# A minibinder against a STAS domain-containing protein

Target, a STAS domain-containing protein from unclassified Candidatus Tectomicrobia: MTCRWPEAGVTAPQPETLVEEAAFSLLREGTRFTLSGDVDAGAAARVLQALEEKAGGGEAAELLLDEAEIIGGPAAARMVDAVRLLLDRFARLRLVRAPQALAHTLYRVGMLQPGSRLELIAPREEEGRAS

Starting minibinder, 81 residues: MSEEFRRKLEENAERYIRAYETLMELIEKNGLTEENKRYLYYLERIAEFLEEVMESGDEEELEYLEFFIEFLEFIIIVRQQ

Predicted starting complex, target first:
């Protein structure tokens, strides 16, 4: 007869695997997306396609990137497209722990200006190896 | 600034010029579309970045520059095929 408070009182979406491959994965939990692994140009295309099909929309989204590496300029270009898609679907977007390759690209393409609907949260440090 | 650093920087500057020339051709052919305006803005930002890397001589910044040049080549040159 115990009330299951976390499950009963909260509309918590179940984790959903949007893409699962040997080198990378994309998970979705409501409006929180988690990208992990080595994201080359092909992987970024798969990420973009999956978000196009399944991202939904709303007031705010997060993209968690702590476990992701963006491999090469073409991958970054497609990830910028993915970020733009999310900004088309959500009023605000937060990128959490973005790798410097993506964070720097977003800066250079002018998507991080004051007042932007895109926010970097605790981007990963640039120290050390970019290999 | 090492000789290898300068040579790589010059190579990336040449890649920038090629992307710039390609965009100018696209603008001449198709006009100043919203997409081409955005690409022109990116080229302006990369010119600033080239100057920053040249002044700093920082090898890590050169790697980011090279990464961003690849980005530009993809959206301006490769996608046009």
């Amino acid at each position: 007869m115990t009330c299951r408070w976390p499950e009963a009182g909260v509309t918590a979406p179940q984790p959903e695997t949007l893409v699962e491959e040997a080198a990378f994965s994309l998970l979705r939990e409501g409006t929180r997306f988690t990208l992990s692994g080595d994201v080359d140009a092909g992987a970024a295309a798969r990420v973009l396609q999956a978000l196009e099909e399944k991202a939904g929309g709303g007031e705010a989204a997060e993209l968690l990137l702590d476990e992701a590496e963006i491999i090469g300029g073409p991958a970054a270009a497609r990830m910028v497209d993915a970020v733009r898609l999310l900004l088309d679907r959500f009023a605000r977007l937060r990128l959490v722990r973005a790798p410097q390759a993506l964070a720097h690209t977003l800066y250079r393409v002018g998507m991080l200006q004051p007042g932007s609907r895109l926010e970097l949260i605790a981007p990963r440090e640039e120290e050390g190896r970019a290999s | 600034m090492s000789e290898e650093f300068r040579r790589k920087l010059e190579e990336n500057a040449e890649r920038y010029i090629r992307a710039y020339e390609t965009l100018m051709e696209l603008i001449e052919k198709n006009g100043l579309t919203e997409e081409n305006k955005r690409y022109l803005y990116y080229l302006e930002r990369i010119a600033e970045f080239l100057e920053e890397v040249m002044e700093s001589g920082d090898e890590e910044e050169l790697e980011y520059l090279e990464f961003f040049i690849e980005f530009l080549e993809f959206i301006i040159i490769v996608r046009q095929q």

The site is largely helical. One side runs from the target's Gly72 to Arg84, the other from its Gln100 to Val109. At the start, the binder's third helix lays aromatic side chains across both, while its second helix passes the target's His104 and Arg108.

All structures and binding outcomes here are computed predictions, not laboratory measurements. Each round makes one or two swaps in the binder, starting from the best design so far, and is judged against that design.

## Around the target's Arg108 and Gly73

Q: In round 1, is the binder predicted to be worse after F49D?

A: No, it is predicted to bind better, and the swap is kept. On the binder's second helix, Phe49 lies against the target's His104 and Arg108. Asp49 instead forms a salt bridge with that arginine, while binder Glu52 loses its own. A negative charge here probably suits the positive arginine better than a ring does.

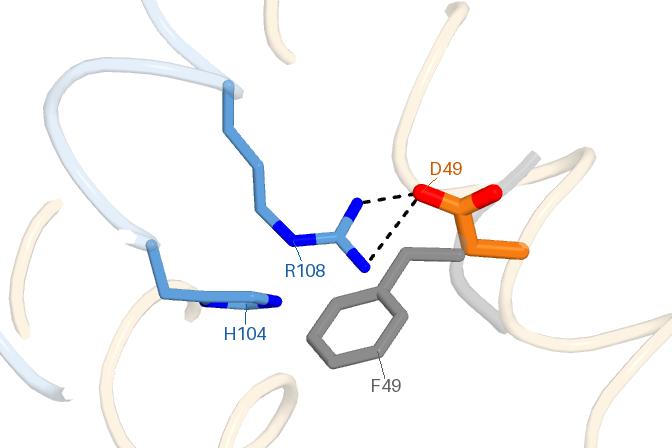
F49D beside target His104 and Arg108, with the old side chain gray, the new one orange and target residues blue. Each close-up shows one of several predicted models, with close polar atoms joined by dashes; the text counts only contacts that most of the models share.

Q: Is the E70L variant of round 2 worth pursuing for binding?

A: No, predicted binding is far worse. Glu70, on the binder's third helix, rests on target Gly72, Gly73 and Pro74 and hydrogen-bonds to the Gly73 backbone. Leucine only grazes Gly73, and its nonpolar side chain seems a poor partner for exposed backbone.

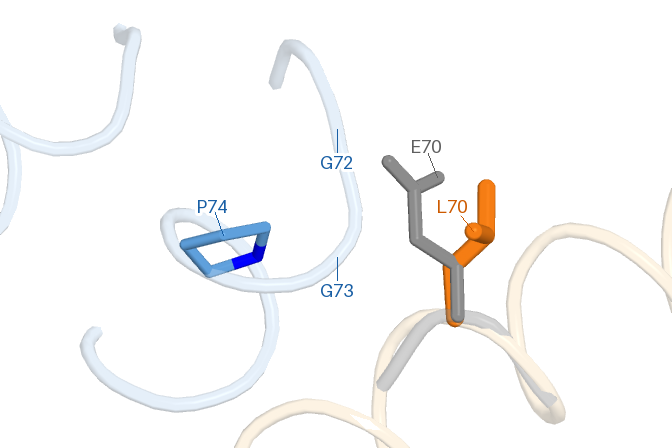
E70L beside target Gly72, Gly73 and Pro74.

Q: Does the E60H/F67S variant of round 3 still hold the target as well?

A: No, its modelled hold is much weaker. On the binder's third helix, His60 gains contact with target Gly128 and Arg129. But where Phe67 covers target Gly72, Gly73, Ala76 and Ala101, serine hardly reaches Gly73. Losing the ring is the likelier cause, though the swaps are not tested separately.

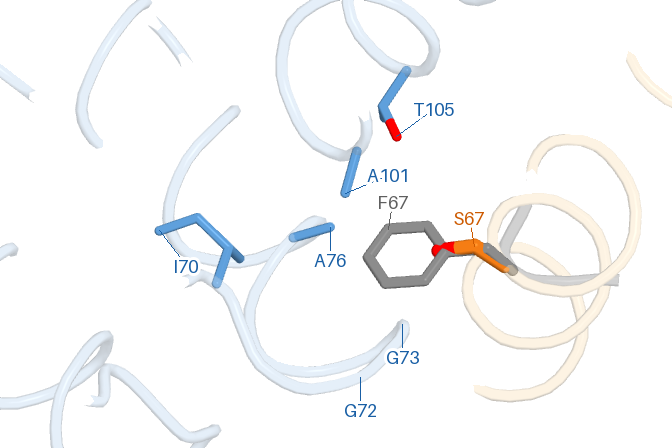
F67S among target Ile70, Gly72, Gly73, Ala76, Ala101 and Thr105.

## The face of the binder's third helix

Q: Does R45G/F74Y, in round 4, bind less well than the best design so far?

A: No, it is predicted to bind better, and both swaps carry forward. Binder Tyr74 keeps the phenylalanine's contacts with target Pro74 and Ala77 and adds a hydrogen bond to Arg78. On the second helix, Gly45 removes a positive charge near target Arg108. Either change could help.

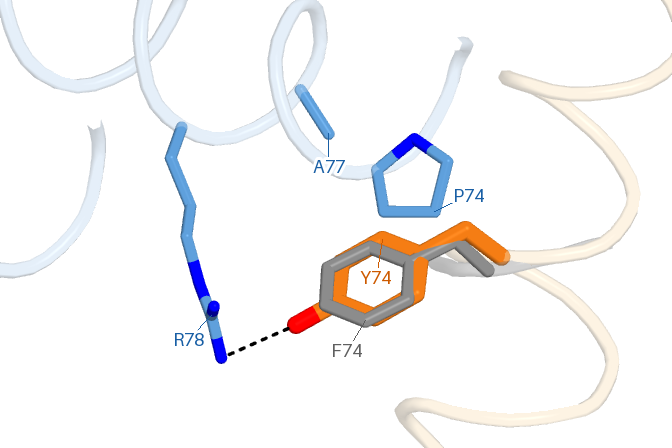
F74Y beside target Pro74, Ala77 and Arg78.

Q: In round 5, is predicted binding increased, decreased or unchanged by Y64N/F71Q?

A: Greatly decreased. Beforehand, binder Tyr64 touches target Gln100, Ala101 and His104, and binder Phe71 sits among Gly73, Ala76, Ala77, Val80, Thr105 and Val109. The variant cannot be placed reliably, so its contacts are unknown. A polar amide plausibly suits the ring's mostly nonpolar patch badly.

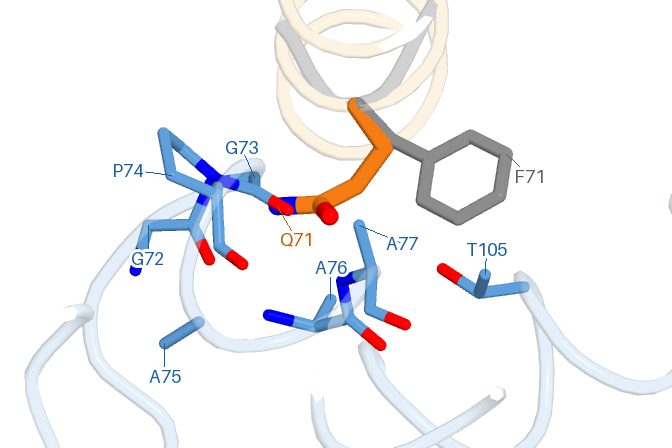
F71Q laid onto the earlier design's pose, near target Gly73, Ala76, Ala77 and Thr105.

Q: Does E70A, in round 6, make a worse binder than the best design so far?

A: Yes, it is predicted to bind worse. Binder Ala70 still touches target Gly73 and Pro74, but loses Gly72 and the glutamate's backbone hydrogen bond. Together with E70L, this suggests that the position prefers a polar side chain.

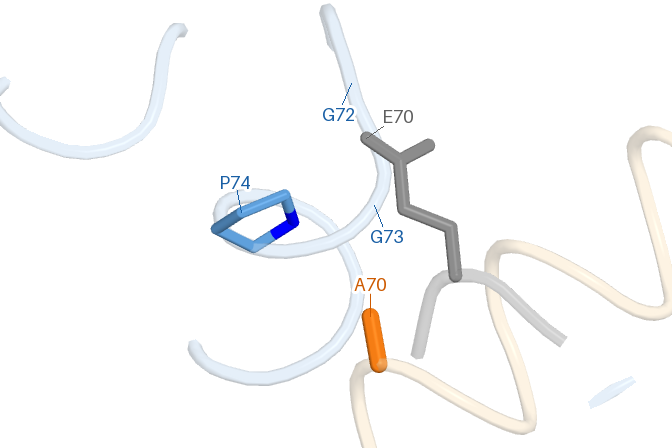
E70A beside target Gly72, Gly73 and Pro74.

Q: Is round 7's L65P/Y74Q worth pursuing for binding?

A: No, computed binding is far worse. Binder Gln74 stays on target Pro74 and Ala77 but lacks tyrosine's hydrogen bond to Arg78. Binder Pro65 loses leucine's faint contact with target His104 and Arg108, and proline may also distort the third helix. Either swap could be responsible.

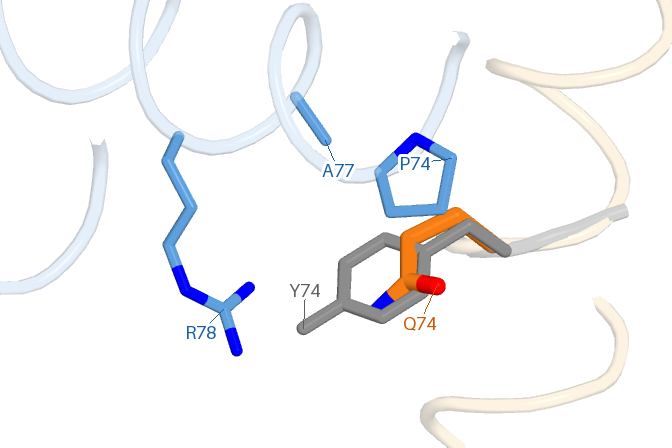
Y74Q beside target Pro74, Ala77 and Arg78.

## From the target's Ala101 and Glu126 across to Pro74

Q: With E60Q/Y64N in round 8, does the binder hold on as well as before?

A: Yes, and it is predicted to hold even better, so both swaps stay. Binder Gln60 removes a negative charge beside target Glu126. Binder Asn64 trades tyrosine's broader packing for a hydrogen bond to the target's Ala101 backbone, still touching His104. Both are plausible gains. Binder Phe67 also reaches target Ile70 and Leu102, while binder Glu70 loses its hydrogen bond, so that bond appears dispensable here.

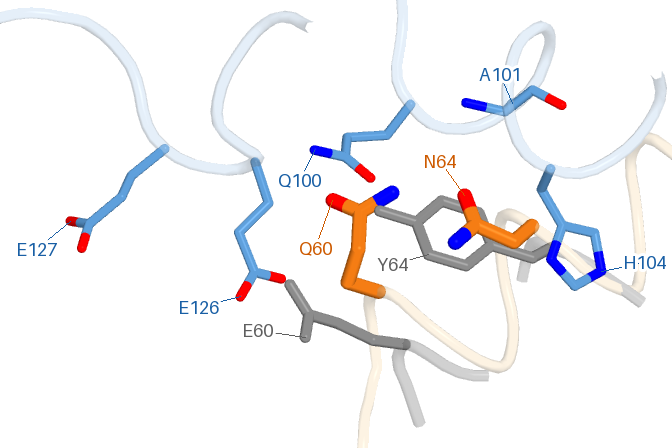
Y64N and E60Q near target Gln100, Ala101, His104 and Glu126.

Q: Does the Y42I/Y74N variant of round 9 bind the target less well?

A: Yes, far less well in the prediction. On the binder's second helix, Ile42 touches target Val109, as tyrosine does. Binder Asn74 loses contact with target Gly73 and the hydrogen bond to Arg78, making it the stronger suspect.

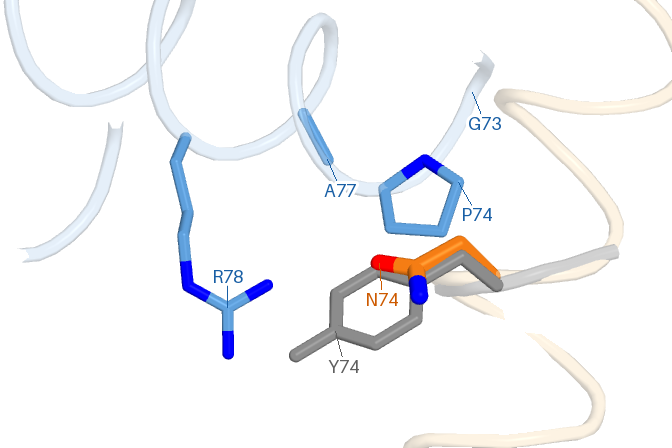
Y74N beside target Gly73, Pro74, Ala77 and Arg78.

Q: Does D49L/N64Y, in round 10, raise predicted binding, lower it or leave it unchanged?

A: It lowers it sharply. Binder Leu49 touches target Arg108 but cannot form aspartate's salt bridge. Binder Tyr64 packs against target Gln100, Ala101 and His104 without asparagine's backbone hydrogen bond. Packing apparently fails to replace these polar links, though each swap's share is unknown.

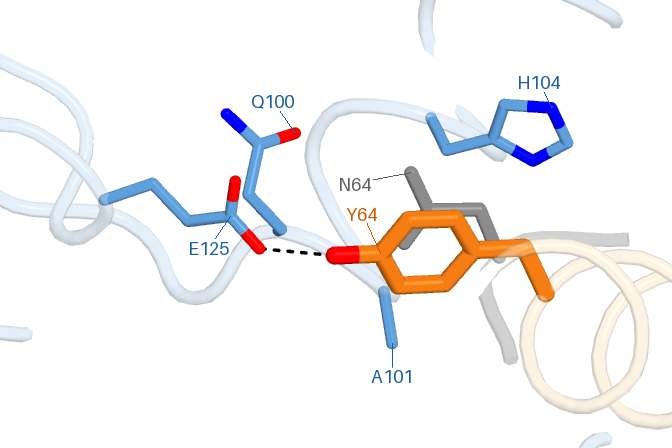
N64Y near target Gln100, Ala101, His104 and Glu125.

Q: Is the binder worse after G45R/Q60R in round 11?

A: Yes, it is predicted to be far worse. Binder Arg60 adds a salt bridge to target Glu126, which glutamine merely touches. Binder Arg45 finds no lasting partner, whereas glycine brushes target Arg108. These contacts do not explain the drop, but restoring positive charge near Arg108 might.

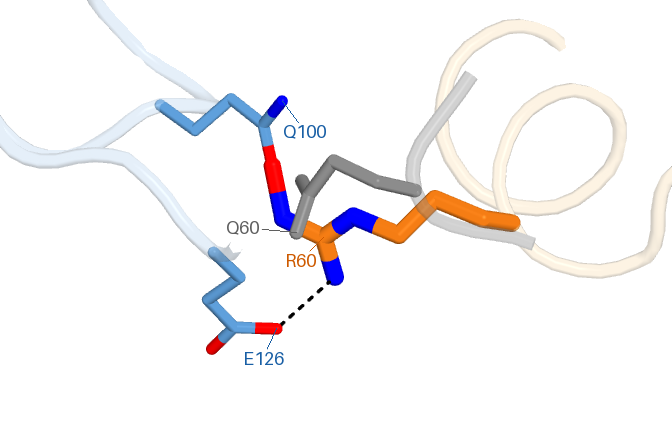
Q60R near target Gln100 and Glu126.

## The rim of the interface

Q: Is E51R/E63K, in round 12, worth taking further for binding?

A: Yes, predicted binding improves, and both swaps are kept. Neither original glutamate has a steady target contact. Arg51, on the binder's second helix, has none either, and Lys63, on the third, only skims target Ala101. The benefit may be indirect: binder Glu48 now touches target Arg108, Glu52 regains its salt bridge to it, and Asp49 hydrogen-bonds to target His104.

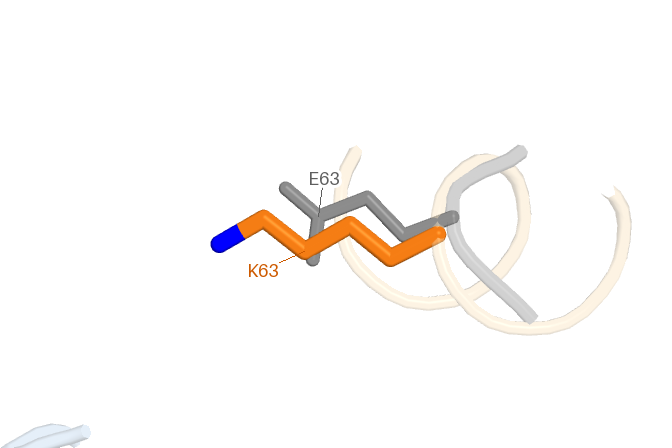
E63K, with no target residue close enough to be drawn.

Q: Does K8R/Y42W, in round 13, keep the same hold on the target?

A: Yes, the predicted hold is about the same, and the swaps are not adopted. Arg8, on the binder's first helix, makes a new but faint contact with target Ser131. Binder Trp42 rests on target Val109 as tyrosine does, so the larger ring seems to add little.

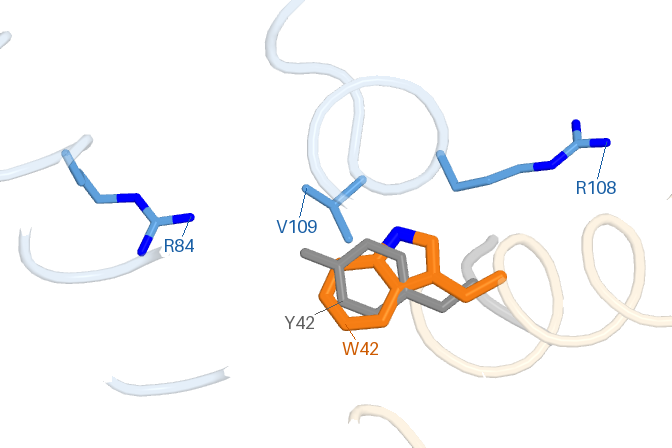
Y42W near target Arg84, Arg108 and Val109.

## The patch around the target's Ala77

Q: Does round 14's E52D/Y74L bind less well than the best design so far?

A: Yes, modelled binding is much weaker. On the binder's second helix, the shorter Asp52 loses glutamate's salt bridge to target Arg108. Binder Leu74 keeps only target Ala77, giving up Gly73, Pro74 and the hydrogen bond to Arg78. Both side chains may simply lack the reach.

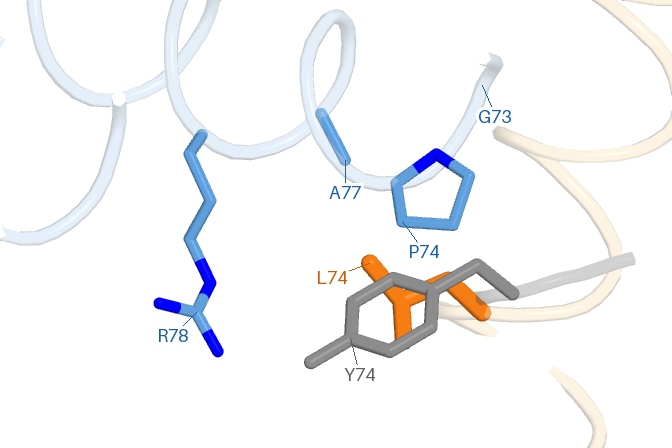
Y74L beside target Gly73, Pro74, Ala77 and Arg78.

Q: After Y41F/F71V in round 15, is predicted binding increased, decreased or unchanged?

A: Decreased by a wide margin. Binder Phe71 spans target Ala76, Ala77, Val80, Thr105 and Val109, whereas valine meets only Gly73, and the binder shifts position. Phe41, on its second helix, leans on target Arg108 more than tyrosine does. Valine is probably too small for the patch despite being nonpolar.

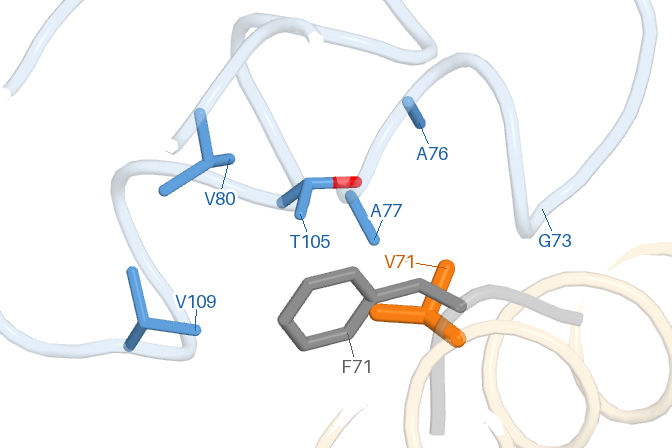
F71V among target Gly73, Ala76, Ala77, Val80, Thr105 and Val109.

## Along the target's His104 and Arg108 helix

Q: In round 16, does G45R alone make a worse binder?

A: Yes, predicted binding is far worse. Binder Arg45 loses glycine's light touch on target Arg108 and gains no steady contact. Binder Glu48 and Glu52 also let go of Arg108, and Asp49 loses its hydrogen bond to target His104. Added bulk or positive charge likely unsettles this network, which could also account for round 11.

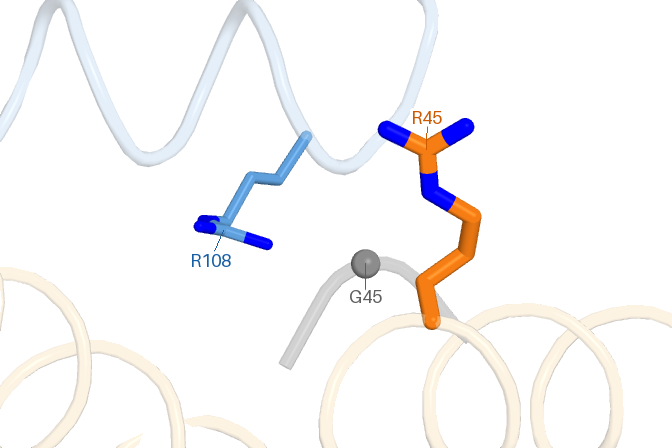
G45R near target Arg108.

Q: Does Y41S/F71D, in round 17, merit pursuing for binding?

A: No, it is expected to bind far worse. The variant has no dependable placement from which to read contacts. Binder Tyr41 only grazes target Arg108 to begin with, so the likelier problem is a charge replacing Phe71 on its largely nonpolar patch.

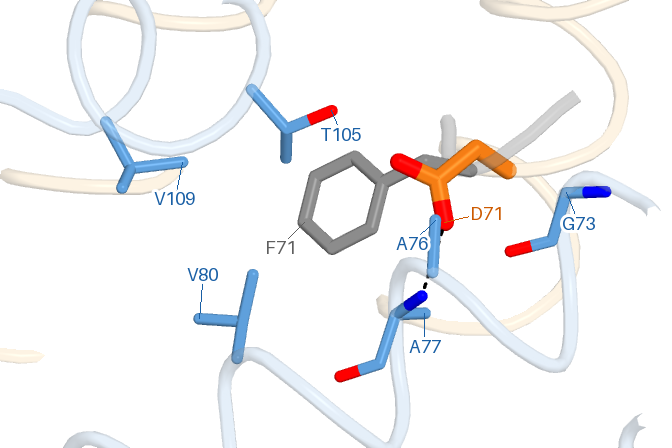
F71D with target Gly73, Ala76, Ala77, Val80, Thr105 and Val109.

Q: Does D49Q/N64Y, in round 18, hold the target as well as before?

A: No, its predicted hold is far weaker. Binder Gln49 touches target Arg108 but loses aspartate's salt bridge and its hydrogen bond to His104. Binder Tyr64 gains a hydrogen bond to target Glu126 and loses the one to the Ala101 backbone. As in round 10, the two positions change together, so neither can be singled out.

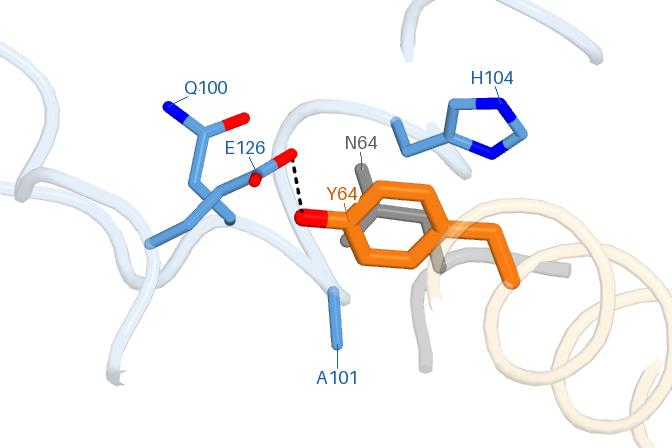
N64Y near target Gln100, Ala101, His104 and Glu126.

Q: Does the Y41H/N64S variant of round 19 bind less well?

A: Yes, computed binding falls steeply. Binder His41 loses tyrosine's slight contact with target Arg108. Binder Ser64 keeps target His104 but loses Gln100 and the Ala101 hydrogen bond, perhaps because it is shorter than asparagine. Binder Glu48 and Glu52 also part from Arg108, so the cause may be shared.

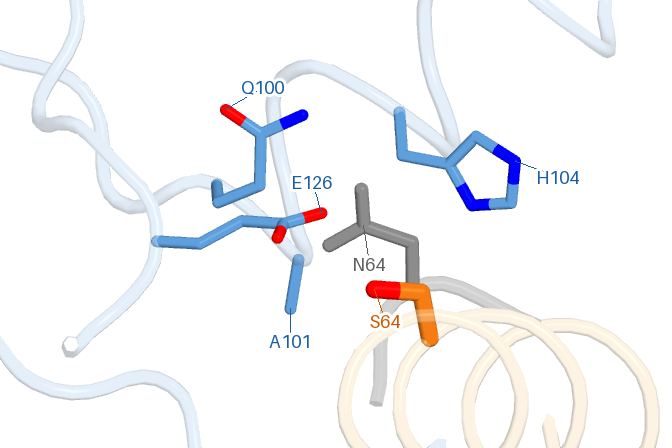
N64S near target Gln100, Ala101, His104 and Glu126.

## The whole interface

The best design overall comes from round 12 and carries R45G/F49D/E51R/E60Q/E63K/Y64N/F74Y. It is predicted to bind far better than the starting design, and its interface is modelled with confidence.

Final sequence: MSEEFRRKLEENAERYIRAYETLMELIEKNGLTEENKRYLYYLEGIAEDLREVMESGDEQELKNLEFFIEFLEYIIIVRQQ

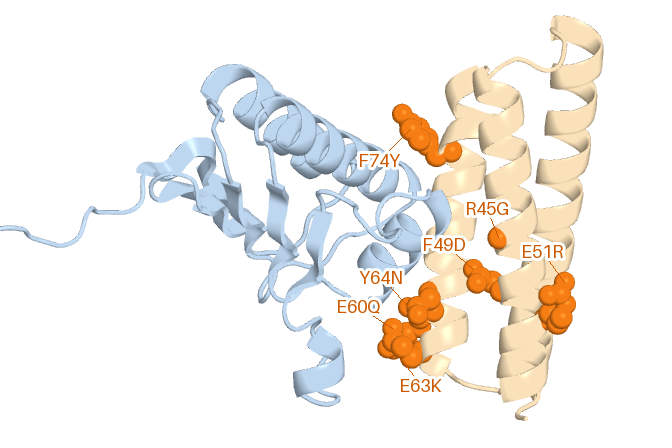
The final complex, with the target pale blue, the binder pale orange and side chains that differ from the start as orange spheres.

The predictions favor an aromatic core on the binder's third helix. Phe67 and Phe71 cover the mostly nonpolar surface around target Ala76 and Thr105, with binder Phe68 against Thr105 and Arg108. Binder Tyr74 supplies both a ring for target Pro74 and Ala77 and a hydrogen bond for Arg78.

Around that core, they favor polar partners. On the binder, that means Asp49, supported by Glu48 and Glu52, facing target Arg108; Asn64 for the target's Ala101 backbone; neutral Gln60; and glutamate over leucine or alanine at 70. Binder Arg51 and Lys63 are favored as a pair, perhaps indirectly. Only positions 45, 49 and 70 are tested alone, so the other preferences are less certain.

The predictions argue against arginine at binder position 45, losing the negative charge at 49, shortening Glu52, placing proline within the third helix, and replacing the rings at 67, 71 or 74 with smaller side chains.